The target was a heavy-metal-associated domain-containing protein from Arenibacter.

Target sequence: MWAVAKIQHLKTDADRLKIIRNLNRILDIRVVDVDVLEGKLFFRYKNSFAFEQAKRELYRIGYPMITYTRSGEPNESTDQSYWT

Starting minibinder: QRREAALLERFIIRIRLYMTNEFGYLLGEEGFEEFARYIIEKAVREFERLFREYAGEENSEERYARIFRIIRRRIRRLVRRFAAVIAEERAAQ

Predicted complex (target, then binder):
Amino acid sequence: MWAVAKIQHLKTDADRLKIIRNLNRILDIRVVDVDVLEGKLFFRYKNSFAFEQAKRELYRIGYPMITYTRSGEPNESTDQSYWT
Amino acid sequence: QRREAALLERFIIRIRLYMTNEFGYLLGEEGFEEFARYIIEKAVREFERLFREYAGEENSEERYARIFRIIRRRIRRLVRRFAAVIAEERAAQ
């Protein structure tokens, strides 16, 4: 399964490295790309539980998901309101 | 300017062709079509940024050719990362 997400506060290479290190520690998460210029993250996950772990971890380390698109879901993504 | 728009259209056609020719063997992998769209969107924005960044240095055809080579190299790195992640997932199964 895959997701692409817009990430708040992702501005520098240091932000990118912090996201990569913390998300890749989650067993069922693999980071594919972190785009600093667009503030985007492309990652793979095993199941919906792993996706929620990634979302929670990103919030915890100061880089919350604003919006996202993921495999198997409609393009209706309203989780941005949860974090604002 | 219509010249920048024409070069951008040419760039998109060439990048899609490059992706198909070099990485078409990955189309059976779950999520590669979506990653390819992500790559193309990123490549378009990088083309626009780099084309303006180099505006005073070369003629438009030389500038286009340099930017195409830079972005093509970046695409190869991204696809290699995607392939490595797929290989890691299979090894863990």

None of these binders was made or assayed, so every structure and binding outcome here is a prediction.

## Round 1: E30P, E46Y

Binder loop residue E30 formed a salt bridge and a backbone hydrogen bond with target R44, and hydrogen-bonded to target M1. E46, on helix 2, grazed target L37. The double mutant underperformed in silico, leaving the starting design as the baseline. P30 kept only the backbone bond to R44, while Y46 added nothing, so the lost carboxylate at position 30 was the likelier cause.

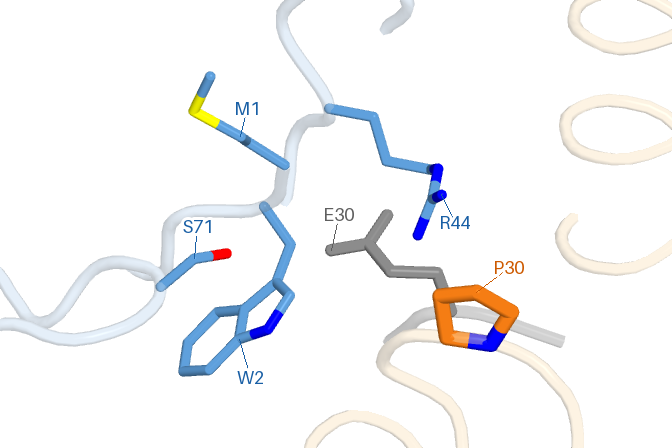
E30P near target M1, W2, R44 and S71, with the old side chain gray, the new one orange and target residues blue. Each close-up shows one of several predicted models, with close polar atoms joined by dashes; the description keeps to bonds found in a majority of the models.

## Round 2: K42R, I86A

K42 on helix 2 paired with target D35, and I86 on helix 3 rested against target R44. Together the mutations were expected to reduce affinity sharply. R42 moved its salt bridge to target D33, A86 made no lasting contact, and binder E30 lost its bond to target M1. Either mutation could have been responsible.

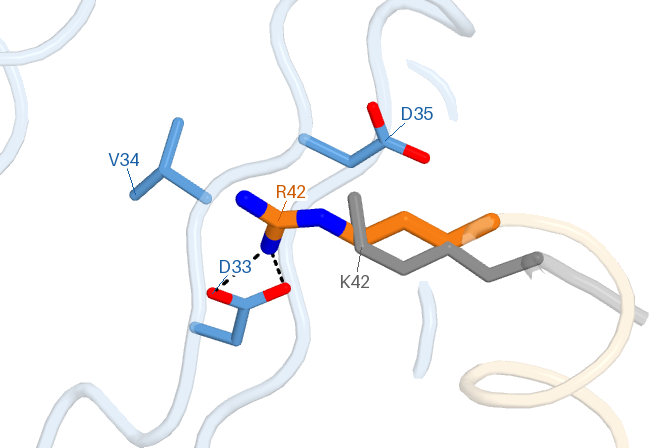
K42R beside target D33, V34 and D35.

## Round 3: K42L, R45E, E89D

Binder K42, R45 and E89 formed salt bridges with target D35, E38 and R44, respectively. The variant was a far poorer predicted binder. D89 kept its bridge, but L42 could not form one, and E45 put a negative charge beside target E38. A poorer charge match to this acidic patch probably contributed.

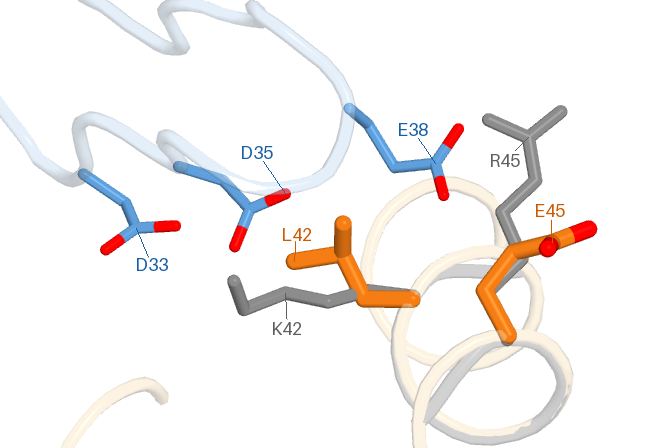
K42L and R45E near target D33, D35 and E38, with the old binder overlaid on the new pose.

## Round 4: E30L, F35M, V85L

E30 linked the binder's loop to target M1 and R44. F35 on helix 2 covered target V32 and F42, and V85 on helix 3 met target R30, V32 and R44. This combination was predicted to bind much worse. It could not be placed reliably on the target, leaving no new contacts to interpret.

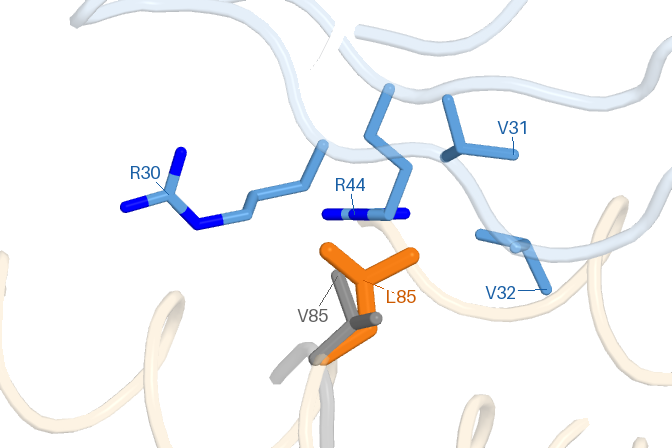
V85L superimposed on the baseline pose, near target R30, V31, V32 and R44.

## Round 5: F82D, V85L, E89S

Along helix 3, F82 touched target V32, V85 lay against target R30, V32 and R44, and E89 paired with that same R44. In silico, the mutant underperformed badly, and no trustworthy binding mode emerged. An aspartate facing a nonpolar valine may have been costly, although its effect was not isolated.

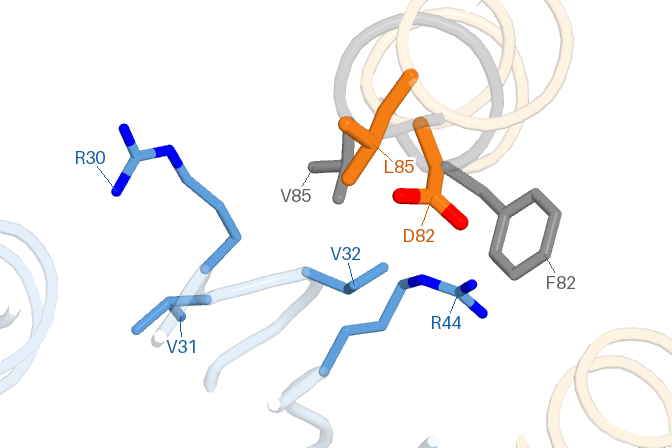
V85L and F82D superimposed on the baseline pose, near target R30, V31, V32 and R44.

## Round 6: E34L, Y38R, F82L

On helix 2, E34 leaned on target W2, while Y38 lay across target V4, D33 and F42 and hydrogen-bonded to D33. Binder F82 contacted target V32. Predicted binding was far worse, and the arrangement of the complex was uncertain. Losing the tyrosine ring from a largely nonpolar strand surface was one plausible cause.

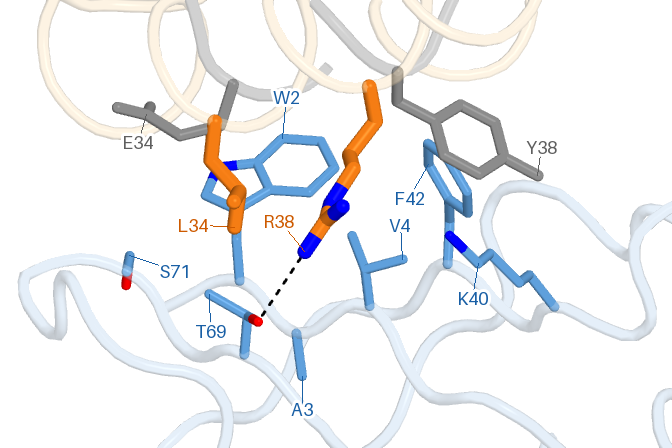
Y38R and E34L with target residues including W2, V4, K40 and F42.

## Round 7: F35M, K42R, R66F

Binder F35 sat on target V32 and F42, K42 paired with target D35, and R66 on helix 3 had no stable contact. A large loss of affinity was expected for this set. The binder shifted, with M35 retaining only target F42 and R42 again bridging to target D33. Reduced nonpolar coverage or the redirected bridge may have unsettled the fit.

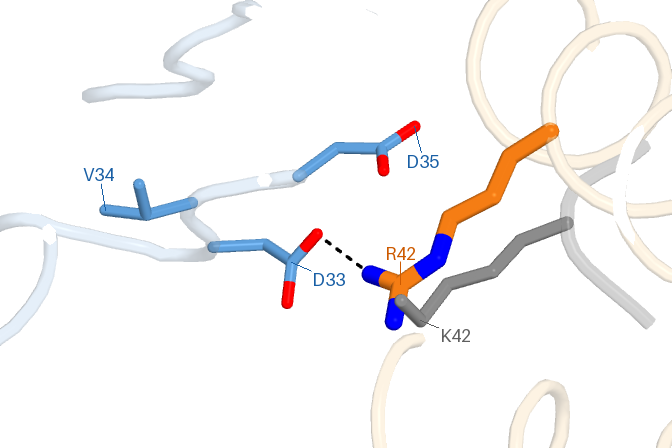
K42R alongside target D33, V34 and D35.

## Round 8: E30D, E34K, K42E

In the baseline, E30 engaged target M1 and R44, E34 touched target W2, and K42 paired with target D35. The mutant was a much poorer predicted binder, so the starting design still stood. In a shifted pose, the shorter D30 hardly reached its partners, K34 bonded to the backbone of target S71 and E73, and E42 paired with target K40. Binder Y38 also lost target D33, and the new polar contacts apparently did not make up for the old ones.

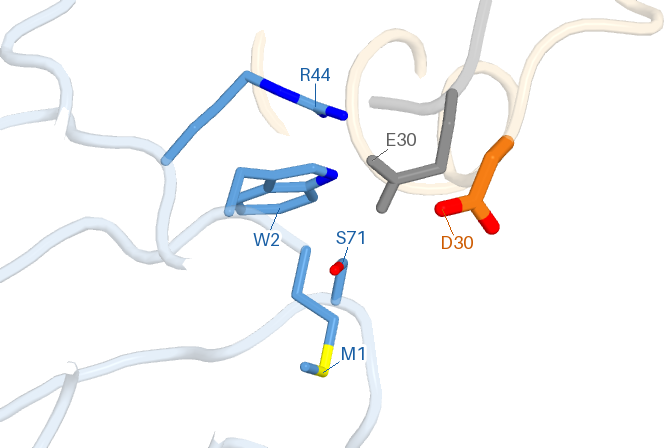
E30D near target M1, W2, R44 and S71.

## Round 9: E33R, I40V

Neither E33 nor I40, both on helix 2, made a persistent contact with the target. The variant outperformed the starting design in silico and became the baseline, carrying both mutations forward. R33 only brushed target Q80 and W83, and V40 stayed out of the interface. The contacts did not explain the gain.

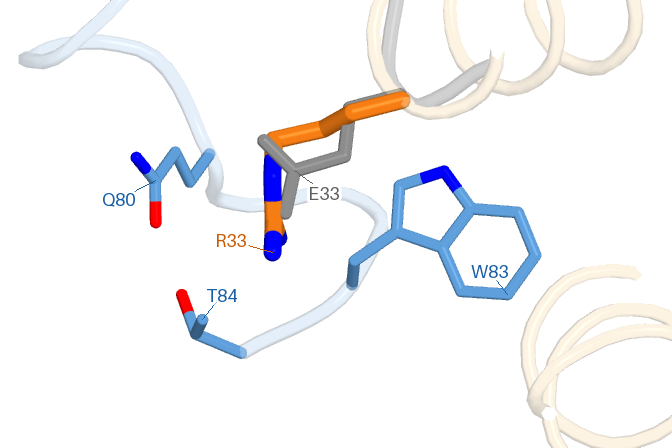
E33R near target Q80, W83 and T84, with the old binder overlaid on the new pose.

## Round 10: Y38V, I86Q

Binder Y38 spanned target V4, D33 and F42, and I86 rested on target R44. Compared with the new baseline, the pair was predicted to bind far worse and gave no dependable pose. Valine has neither the reach nor the hydroxyl of tyrosine, which suggested a cause, though I86Q may also have contributed.

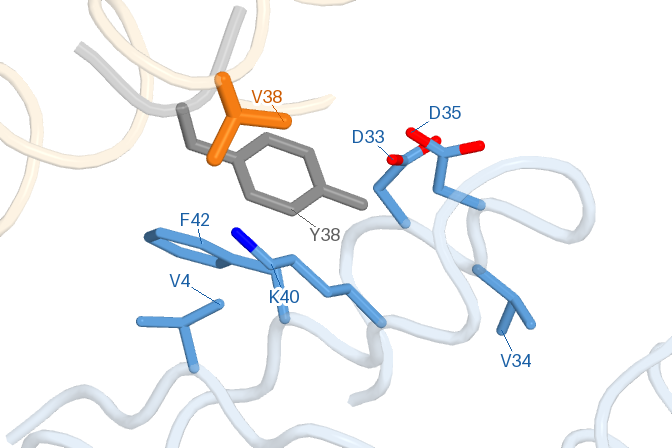
Y38V with target residues including V4, D33, K40 and F42.

## Round 11: T20M, F35W, L78N

T20 on helix 1 skimmed target W83, F35 covered target V32 and F42, and L78 on helix 3 lay against target D33. These mutations were expected to reduce affinity greatly. The binder's placement became unreliable, so crowding by the larger tryptophan or poorer packing by the polar asparagine remained guesses.

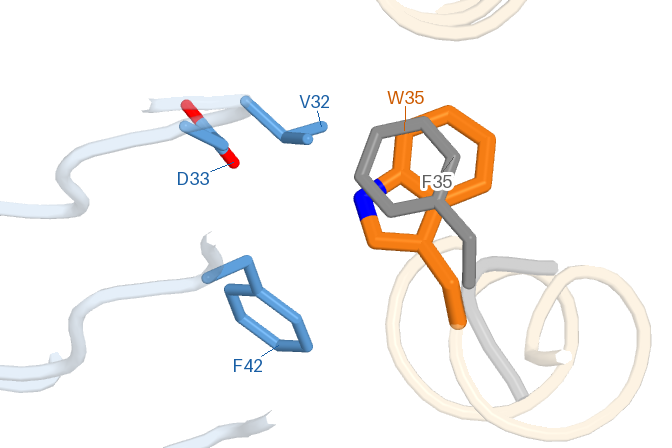
F35W beside target V32, D33 and F42.

## Round 12: F35S, Y38W, R81N

Binder F35 and Y38 both contacted target F42 and its strand neighbors. R81 on helix 3 touched target V32 and hydrogen-bonded to the backbone of target V31. The variant underperformed by a wide margin in silico, without a well-defined complex. Shrinking one aromatic side chain while enlarging the other may have spoiled their shared fit.

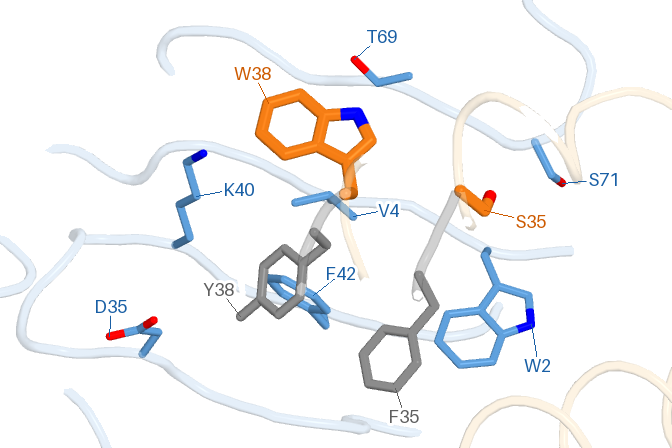
Y38W and F35S with target residues including W2, V4, K40 and F42.

## Round 13: R33K, E34R, E46D

Binder R33 lightly touched target Q80 and W83, E34 sat on target W2 near the like-charged target E76, and E46 grazed target L37. The result was a far poorer predicted binder. K33 and D46 made no stable contacts, and R34 lay on target F42. Binder E30 lost its hydrogen bonds to target M1 and R44, and I86 left R44. Arginine may have suited the nonpolar surface at F42 poorly.

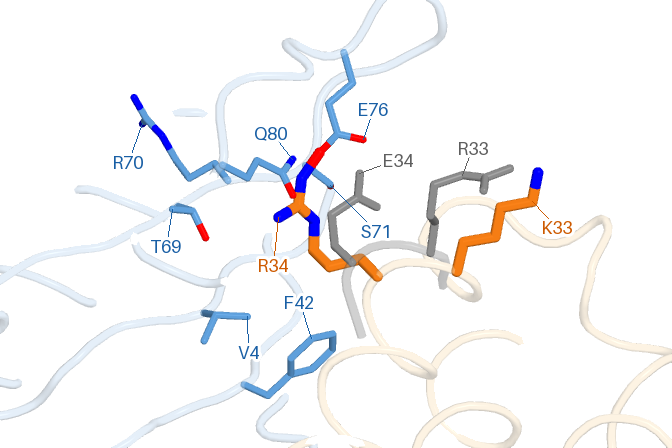
E34R and R33K with target residues including V4, F42, E76 and Q80.

## Round 14: E34L, R45S, V85I

Binder E34 still lay on target W2 close to target E76, R45 formed a salt bridge with target E38, and V85 touched target R30 and R44. This set was expected to enhance affinity, and all three mutations entered the baseline.

L34 settled against target A3, V4, F42, T69, R70 and S71. S45 hydrogen-bonded to target E38, and I85 added target W2. Binder F82 also reached W2, and the backbone bond from E30 moved there from R44. Replacing a repelled carboxylate with a well-packed leucine was an attractive explanation, but the mutations were not separated, and E34L had not rescued round 6.

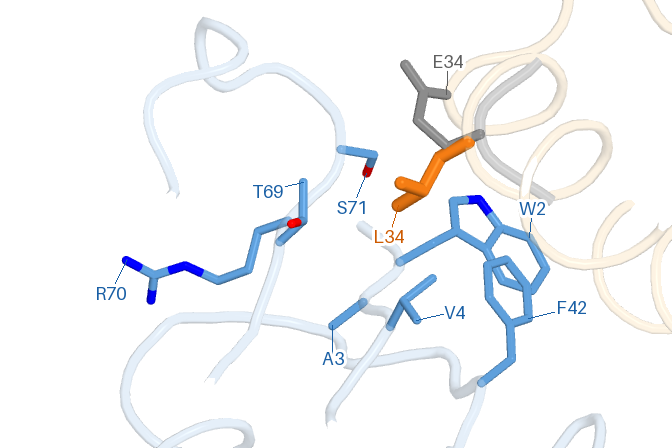
E34L among target W2, A3, V4, F42, T69, R70 and S71.

## Round 15: T20R, R77G

In this baseline, neither T20 on helix 1 nor R77 on helix 3 held a lasting target contact. Predicted binding was essentially unchanged, and the mutations were not kept. R20 reached target W83, while G77 touched nothing on the target. The added peripheral contact was perhaps worth little, or was offset by glycine's poor helix propensity.

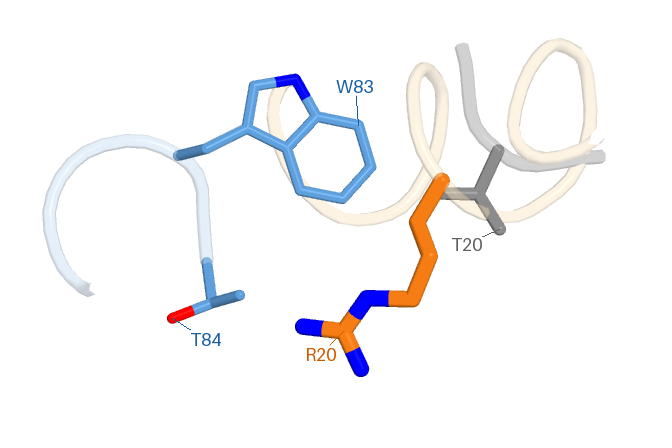
T20R near target W83 and T84.

## Round 16: L34A, L78F, R81Y

Binder L34 filled the patch around target V4, F42 and T69, L78 touched target D33, and R81 bonded to the backbone of target V31. The variant was predicted to bind much worse. A34 merely grazed target E76, F78 kept D33, and Y81 touched target V32 without the hydrogen bond. Emptying the leucine's site and losing that bond probably both mattered.

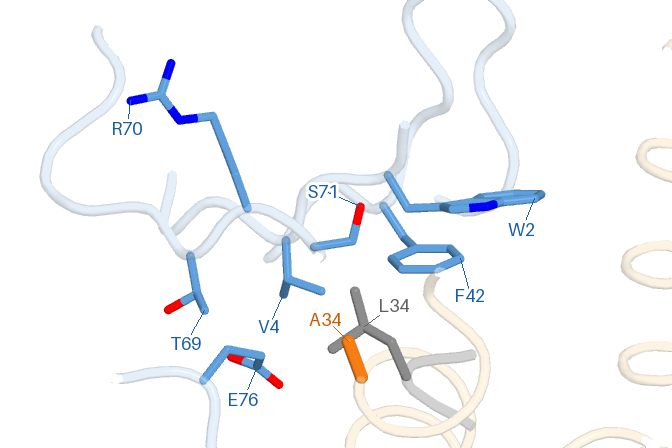
L34A with target residues including V4, F42, T69 and E76.

## Round 17: R49T, F82L

R49 on helix 2 rested on target L37, and F82 on helix 3 contacted target W2 and F42. The double mutant underperformed in silico and was dropped. T49 scarcely reached L37, L82 kept only W2, and binder F35 lost target V32. Although binder L34 gained W2, the smaller side chains likely covered the target less well.

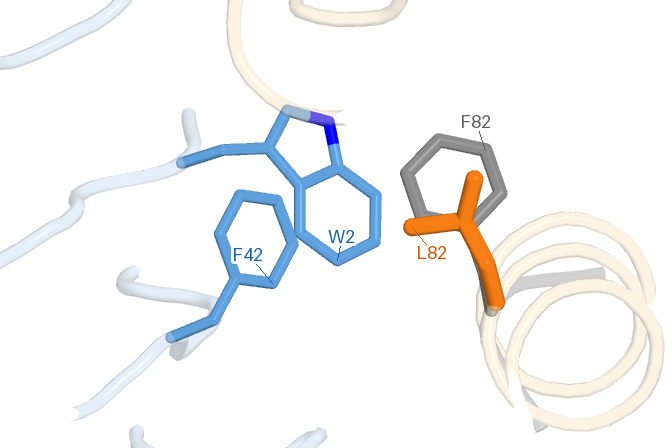
F82L beside target W2 and F42.

## Final design

The best design came from round 14. It carried E33R, E34L, I40V, R45S and V85I, and was predicted to bind better than the start, with a confidently modelled interface.

Final sequence: QRREAALLERFIIRIRLYMTNEFGYLLGEEGFRLFARYIVEKAVSEFERLFREYAGEENSEERYARIFRIIRRRIRRLVRRFAAIIAEERAAQ

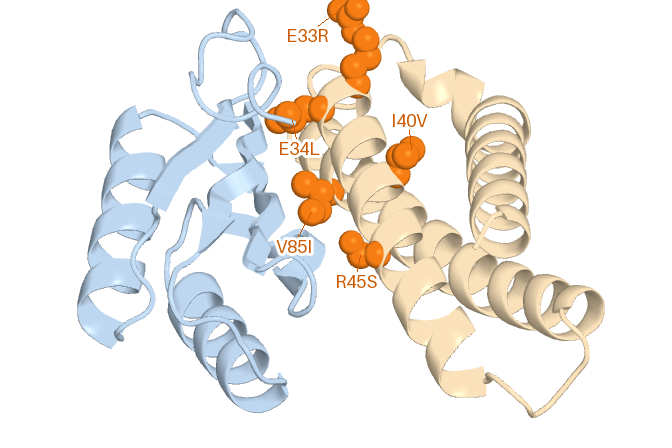
The final complex, with the target pale blue, the binder pale orange and side chains that differ from the start as orange spheres.

## What the predictions favored

The predictions favored nonpolar coverage of the target's strand face around W2, V4, V32 and F42. Binder helix 2 supplied L34, F35 and Y38, with the tyrosine also hydrogen-bonding to target D33, while helix 3 added aromatic F82 and the branched I85 and I86.

Around this core, they favored complementary polar groups on the binder: E30 and E89 for target R44, E88 for target R30, E41 for target K40, and K42 for target D33 and D35. Binder R81 bonded to the backbone of target V31, and the long R49 reached target L37. A neutral serine at binder position 45 was enough opposite target E38.

Variants scored poorly whenever they replaced binder E30, F35, Y38, K42, F82 or I86, even conservatively. The same held for alanine or a basic residue at 34, glutamate at 45 and leucine at 85. Because every round combined mutations, these are patterns to avoid rather than established single-residue effects.